Mutating a minibinder against phosphatidylethanolamine-binding protein

The target was phosphatidylethanolamine-binding protein from Mirini: MAAEELKKHGVVPDVIQEPWQEKLEVNYPKSNVNADNGNELTPTDVRYKPDLSWPVEENALYVICMTDPDAPSRKDPKAREWLHWLVGNIPGKSVKDGQSLAEYVGSVPPKGSGLHRYVLLVYKQPKKITFSEPKISETATAGRAKFSIAKFARKYDLGNPIAGNFFQAQYDSTCDAIYQSFKK

The starting binder was: RKFLDGYDVDFTADDVKDVFQTLIDSGIELSDSIKIRFDFLDYNAGDQELVRDFFEEDEELRSDLKFYLNR

Predicted structure:
């Protein structure tokens, strides 16, 4: 069970109040690496969105989220959380068919800020939802900082996450390329 | 404005870079923590609300700015 690792790394309670019961499979096909409950990956490894797998129920809709609680750094996370990816109304496990609320942005920890946790979560929706949040494009940063997946889940009655995973990453030069892609 | 103790300064994305570079050029030794904050703010320069909040809430950063502005 991952509960001890989640508490050891502070994912509980920094991001979620209860441990997830199922491991979310997170595979980055372009780099051929996986998230595995706190392993270190590089921003280069995770530059592009991963393939996900979780236990899917017939006719269910899902929310996925990737979030960094350690912005700008773990020691001083004044902008906790930074939202990297948010997709709702996902039919089954077909993430591409969901409604993108925040387009995927890979890990972008500031140089010298140390390891950041990147937490991926899946929630089962109670029903189809009309989300009130404006879409955040992959080149936009407004709306990403000071996000709370816990508050988002409460707002839409998503309950606890049904699956999750996380990795850690620190700065590499890919961050500069991603930074340059942001509109000012 | 209020977060700079009466200075009427509206910070933009370009202001973050200008302030950081001016402090460096002035020979002020910045801590690693402050450098990380400036990089993060520059990185999120399109989020004006975040930039403003950081300057309002970060006493160390505000103190360094006041030191610079009073030179």
């Amino acid at each position: 069970m991952a509960a001890e690792e989640l508490k050891k790394h502070g994912v509980v309670p920094d991001v979620i109040q209860e441990p997830w019961q199922e491991k979310l499979e997170v595979n980055y096909p372009k780099s051929n690496v996986n998230a595995d409950n706190g392993n270190e990956l590089t921003p280069t490894d995770v530059r592009y969105k991963p393939d996900l797998s979780w236990p899917v129920e017939e006719n269910a809709l899902y929310v996925i989220c990737m979030t960094d609680p350690d912005a700008p750094s773990r020691k001083d996370p004044k902008a906790r959380e930074w939202l990297h990816w948010l997709v709702g109304n996902i039919p089954g496990k077909s993430v591409k068919d969901g409604q993108s609320l925040a387009e995927y942005v890979g890990s972008v920890p500031p140089k010298g800020s140390g390891l950041h946790r990147y937490v991926l979560l899946v929630y089962k929706q109670p029903k189809k939802i009309t989300f009130s949040e404006p879409k955040i494009s992959e080149t936009a940063t407004a709306g990403r900082a000071k996000f709370s997946i816990a508050k988002f889940a409460r707002k839409y009655d998503l309950g606890n996450p049904i699956a999750g995973n996380f990795f850690q990453a620190q700065y590499d030069s890919t961050c500069d390329a991603i930074y340059q892609s942001f509109k000012k | 404005r209020k977060f700079l103790d009466g200075y009427d300064v509206d910070f933009t994305a370009d202001d973050v870079k200008d302030v950081f570079q001016t402090l460096i050029d002035s020979g002020i030794e910045l801590s690693d923590s402050i450098k990380i904050r400036f990089d993060f703010l520059d990185y999120n320069a399109g989020d004006q609300e975040l930039v403003r909040d950081f300057f309002e809430e970060d006493e160390e950063l505000r103190s360094d700015l006041k030191f610079y502005l009073n030179r």

Every structure and every effect on binding here was computed by a model, not measured.

1. The model suggested that arginine in place of the binder's Lys17, leucine in place of Phe40 and threonine in place of Asp47 left affinity far lower than before. Phe40 had nestled among the target's Ala71, Pro72, Ala79, Trp82 and Pro110, and Asp47 had rested on target Ala142. The mutant could not be placed reliably. Losing the ring from that nonpolar patch was a plausible cause, although no mutation was tested alone.

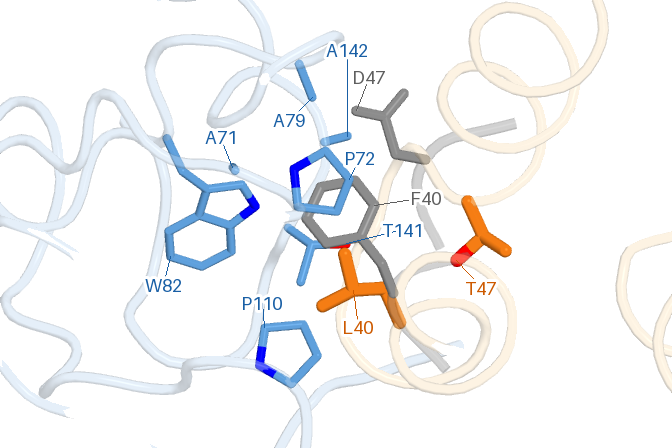
Leucine 40 and threonine 47 overlaid on the parent's pose near target Pro72, Trp82 and Ala142, with old side chains gray, new ones orange and target residues blue. Here and below, any dashes link polar atoms that lie close in one sampled model; the description keeps to bonds found in a majority of the models.

2. In silico, arginine in place of Ile36, isoleucine in place of Arg37 and lysine in place of Glu57 lowered affinity sharply. Ile36 had lain against target Pro110, Gly112 and Ser113, while Arg37 and Glu57 had formed salt bridges with target Asp76 and Lys146, respectively. Again no dependable pose emerged, perhaps because a nonpolar contact and two charge pairs were disrupted at once.

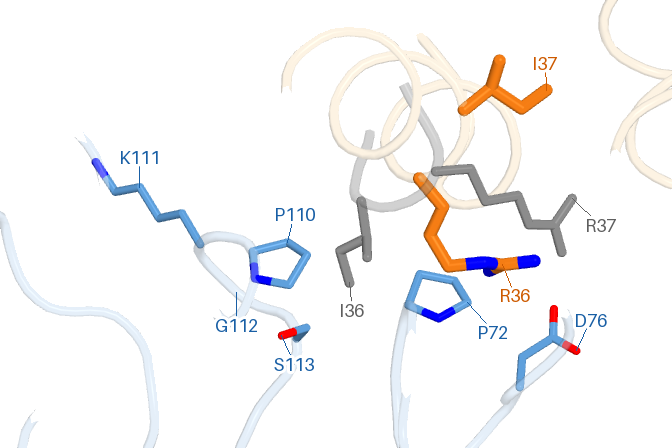
Arginine 36 and isoleucine 37 overlaid on the parent's pose near target Asp76, Pro110 and Ser113.

3. Tyrosine was tried in place of Asp42, and predicted binding rose. The aspartate had only grazed target Lys184, whereas the tyrosine lay against it, probably offering a broader surface to the lysine's methylene groups. The binder's Ala13 also met that lysine, and its Lys17 no longer held a like charge nearby. This mutant became the parent sequence.

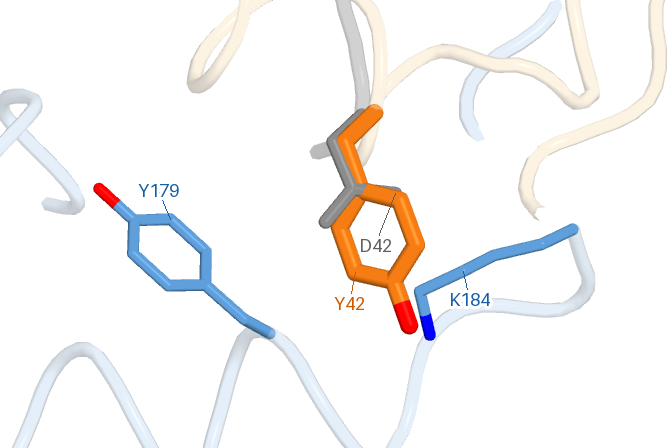
Tyrosine in place of Asp42, with target Tyr179 and Lys184.

4. With isoleucine in place of Val16, tyrosine in place of Arg37 and methionine in place of Tyr43, computed affinity moved steeply downward. Position 16 had no stable contact before or after, and Tyr37 gave up the salt bridge to target Asp76 without finding a partner. Met43 reached the target's Trp82, Val108, Tyr179 and Phe182, where Tyr43 had met only Tyr179, but the wider contact did not rescue the combination.

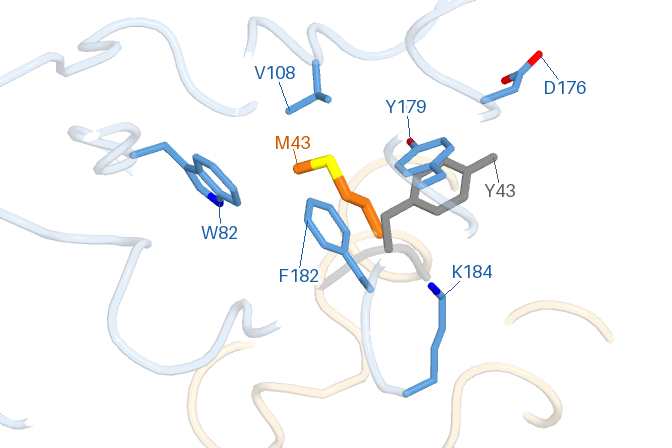
Methionine in place of Tyr43, with target Trp82, Val108, Tyr179 and Phe182.

5. Once tyrosine stood in place of Arg37, glutamine in place of Asp39 and methionine in place of Tyr43, the binder was expected to grip more loosely than the parent sequence. Tyr37 and Met43 behaved as in the previous mutant. Gln39 settled against target Pro110 and Lys111 and hydrogen-bonded to the backbone of that lysine, which Asp39 had merely brushed. Any benefit from this was apparently outweighed.

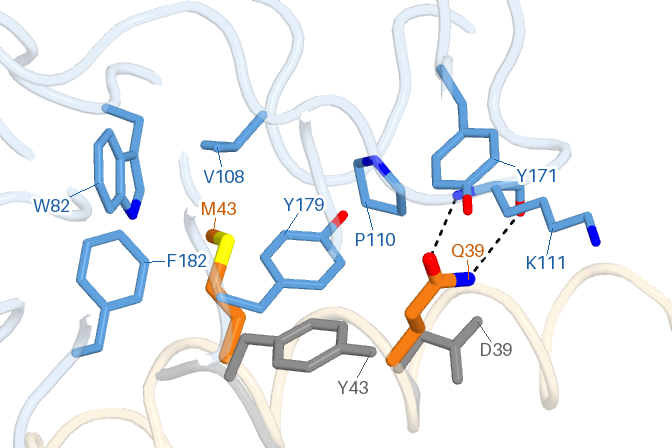
Methionine 43 and glutamine 39, with target Trp82, Pro110, Lys111 and Tyr179.

6. The model suggested that methionine in place of Tyr43, on its own, left affinity much lower. Methionine kept the contact with target Tyr179 and added target Val108 and Phe182, so the contacts did not explain the loss. A flexible chain may have been a poor substitute for a rigid ring, and it probably burdened the previous two mutants as well.

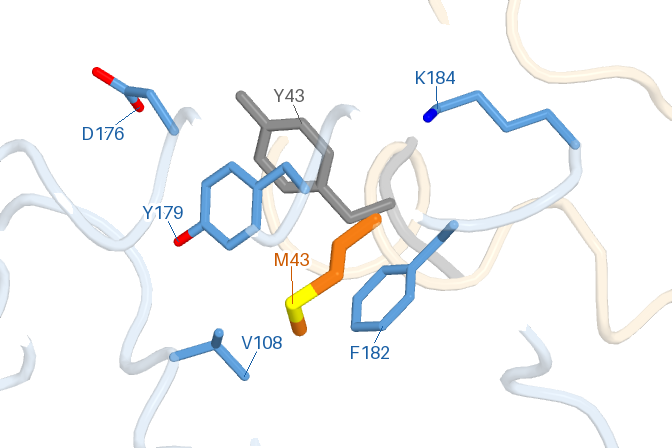
Methionine in place of Tyr43, with target Val108, Tyr179 and Phe182.

7. In silico, methionine in place of Val19 did not appreciably alter affinity. Neither side chain, on the binder's first helix, made lasting contact with the target, and the parent sequence was kept.

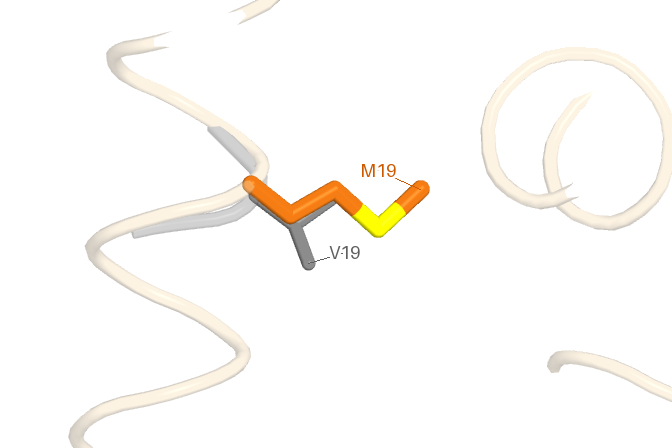
Methionine in place of Val19, with no target residue near enough to draw.

8. Tyrosine was tried in place of Arg37, with glutamine in place of Asp39 and alanine in place of Asp64; binding rose, according to the model. Arg37 had paired with target Asp76 but sat close to the like charge of target Lys78. This time Tyr37 hydrogen-bonded to both and leaned on target Pro72, so a neutral, polar ring seemed to suit this loop of mixed charge. Gln39 again bonded to the backbone of target Lys111, while Ala64 had no steady partner. No single mutation could be credited, and all three entered the parent sequence.

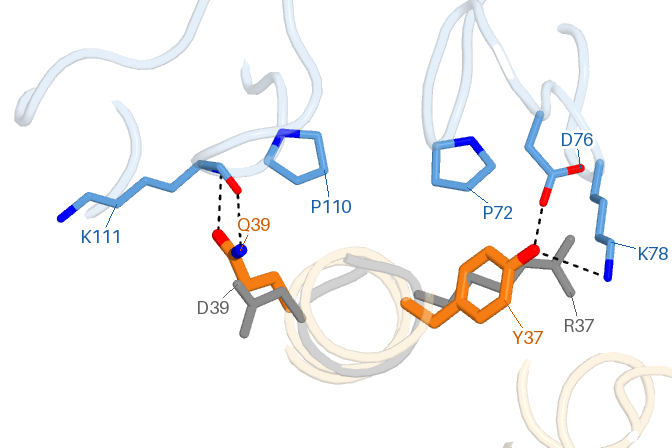
Tyrosine 37 and glutamine 39, with target Pro72, Asp76, Lys78, Pro110 and Lys111.

9. With tryptophan in place of Ala45, predicted affinity moved downward. The alanine, in a binder loop, had scarcely reached target Lys184. The indole lay against both that residue and target Lys183, but the binder's Ala13 and Tyr42 lost their hold on Lys184. The bulky ring may have displaced better contacts than it supplied.

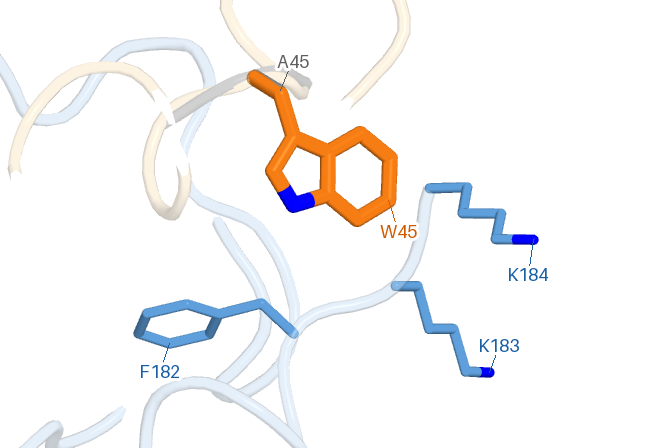
Tryptophan in place of Ala45, with target Phe182, Lys183 and Lys184.

10. Once phenylalanine stood in place of Asp15, valine in place of Ile24 and histidine in place of Tyr43, the binder was predicted to grip more tightly, and all three were carried forward. Positions 15 and 24 had no steady target contact in either form. In this parent, Tyr43 had touched the target's Trp82, Val108, Tyr179 and Phe182 and bonded to the Val108 backbone; His43 kept only Tyr179. The binder's Leu50 picked up target Lys146, but the contacts did not readily explain the gain or reveal which mutation produced it.

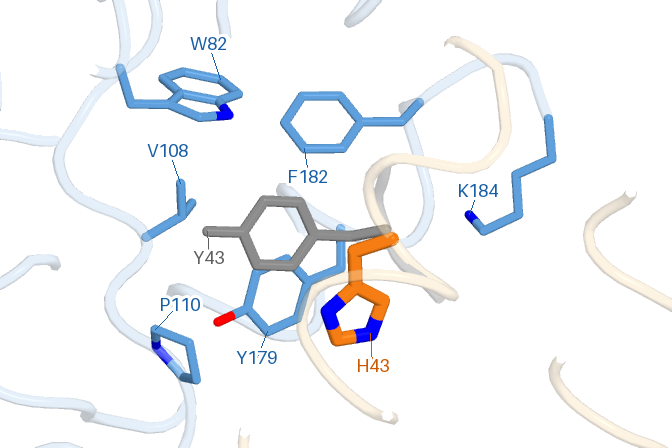
Histidine in place of Tyr43, with target Trp82, Val108, Tyr179 and Phe182.

11. The model suggested that methionine in place of Phe40, phenylalanine in place of His43 and serine in place of Leu50 left affinity lower. Position 40 lost target Trp82, although Phe43 gained it along with target Phe182. Ser50 only skimmed target Ala145, where leucine had covered both it and Lys146, and the binder's Tyr37 lost its hydrogen bonds. Thinner packing at 40 and 50 was one plausible contributor.

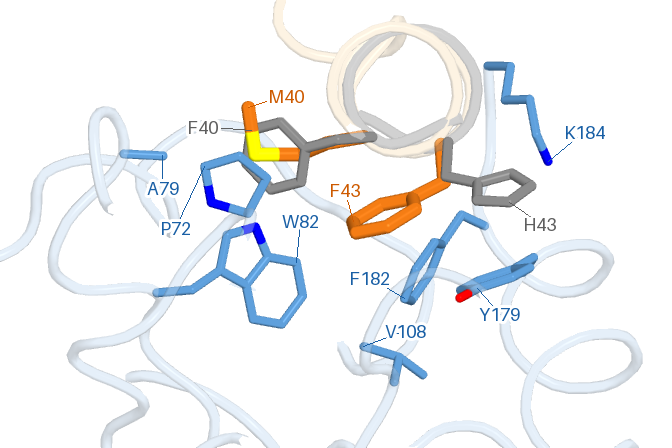
Methionine 40 and phenylalanine 43, with target Pro72, Trp82, Tyr179 and Phe182.

12. In silico, serine in place of Tyr37, isoleucine in place of Asp47 and tyrosine in place of Asp53 lowered affinity. Ser37 hardly reached target Lys78 and lacked the tyrosine's packing and hydrogen bonds. Tyr53 forfeited a salt bridge to target Lys146, while Ile47 stayed on target Ala142. The losses at 37, 53 or both could have been responsible.

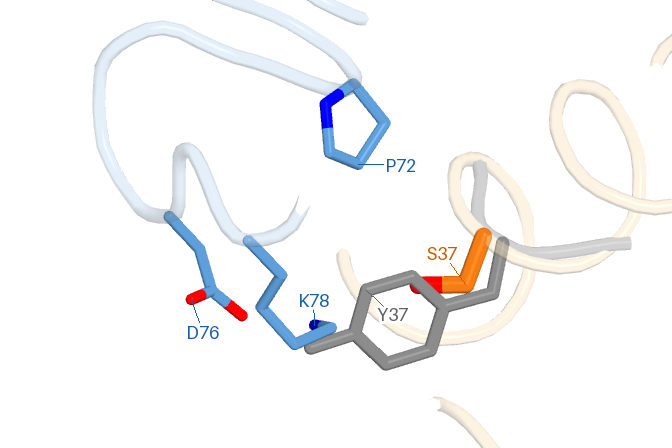
Serine in place of Tyr37, with target Pro72, Asp76 and Lys78.

13. Histidine was tried in place of Gln39, and modelled binding held roughly steady. On the target, histidine kept Pro110, lost Lys111 with its backbone hydrogen bond, and gained Tyr179. The trade appeared about even, and the parent sequence retained glutamine.

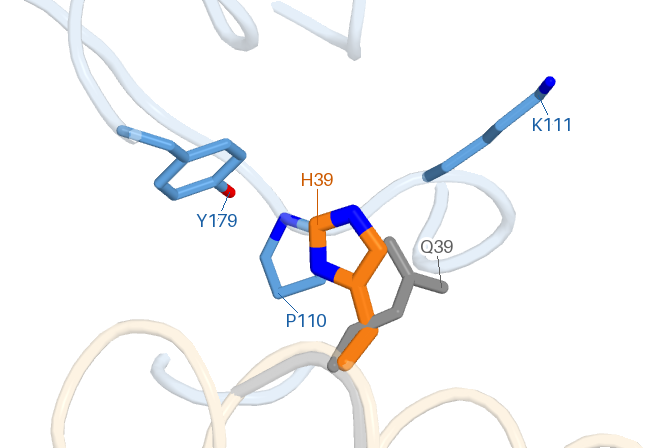
Histidine in place of Gln39, with target Pro110, Lys111 and Tyr179.

14. With alanine in place of Ile36, computed affinity moved downward. Isoleucine had fitted against the target's Pro72, Pro110, Gly112 and Ser113, a surface the methyl group could only graze. As a lone mutation, this argued that nonpolar bulk mattered here, possibly also by steadying other contacts: the binder's Tyr37 lost its hydrogen bond to target Lys78, and its Asp53 the salt bridge to target Lys146.

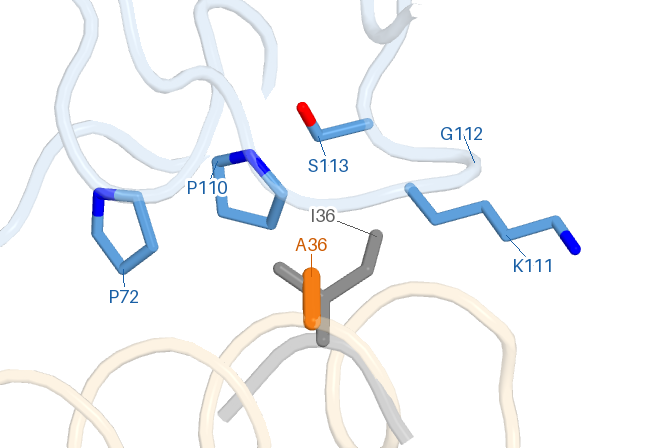
Alanine in place of Ile36, with target Pro72, Pro110, Gly112 and Ser113.

15. Once phenylalanine stood in place of Ile36, glutamate in place of Gln39 and serine in place of Asp58, the binder was expected to grip far more loosely. Phe36 met target Ser73 but left target Pro110 and Gly112, suggesting that shape mattered as well as size. Glu39 found no stable partner, and Ser58 lost the salt bridge to target Lys78. The three effects could not be separated.

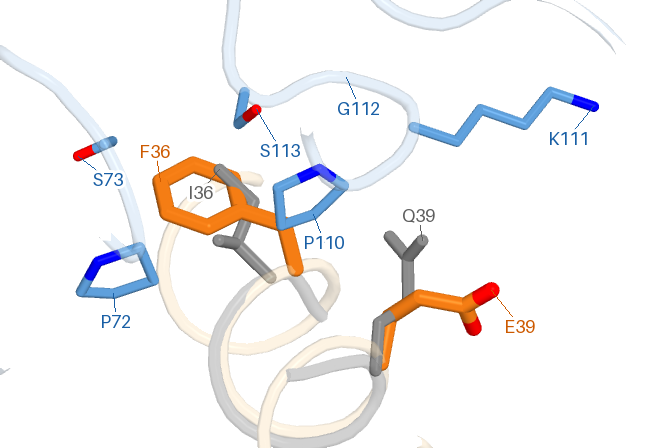
Phenylalanine 36 and glutamate 39, with target Pro72, Ser73, Pro110 and Lys111.

The best design was mutant 10, predicted to bind far better than the start. It carried Phe15, Val24, Tyr37, Gln39, Tyr42, His43 and Ala64, and its interface was modelled with confidence.

Its sequence was: RKFLDGYDVDFTADFVKDVFQTLVDSGIELSDSIKIYFQFLYHNAGDQELVRDFFEEDEELRSALKFYLNR

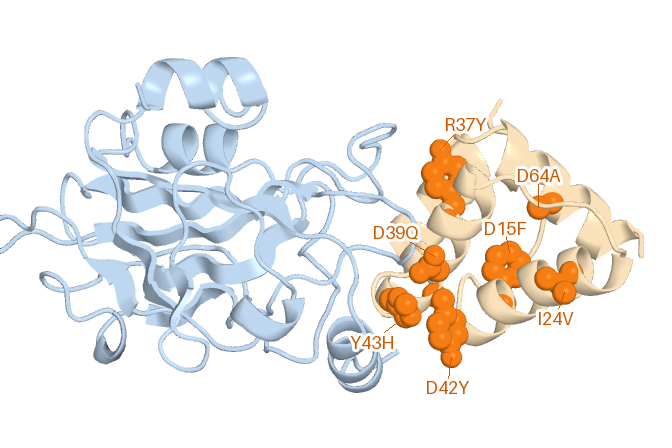
The whole final complex, with the target pale blue, the binder pale orange and side chains that differ from the start as orange spheres.

The predictions favored an interface built on the binder's second helix. It called for a branched nonpolar residue at 36 against the target's prolines, phenylalanine at 40 beside target Trp82, and tyrosine at 37 bridging target Asp76 and Lys78. Glutamine or histidine served at 39, tyrosine at 42 covered target Lys184, and a polar ring at 43 faced target Tyr179. The binder's Asn44, never varied, hydrogen-bonded to target Trp82. Further along the binder, Leu50 and Phe54 added nonpolar packing, acids at 53 and 57 paired with target Lys146, and an acid at 58 paired with target Lys78.

Single mutations argued against alanine at 36, methionine at 43 and tryptophan at 45. Combined mutations argued, less directly, against losing the ring at 40, shrinking 37 or 50, or removing the acids that faced the target's lysines. Touching more target residues was not enough to improve predicted binding.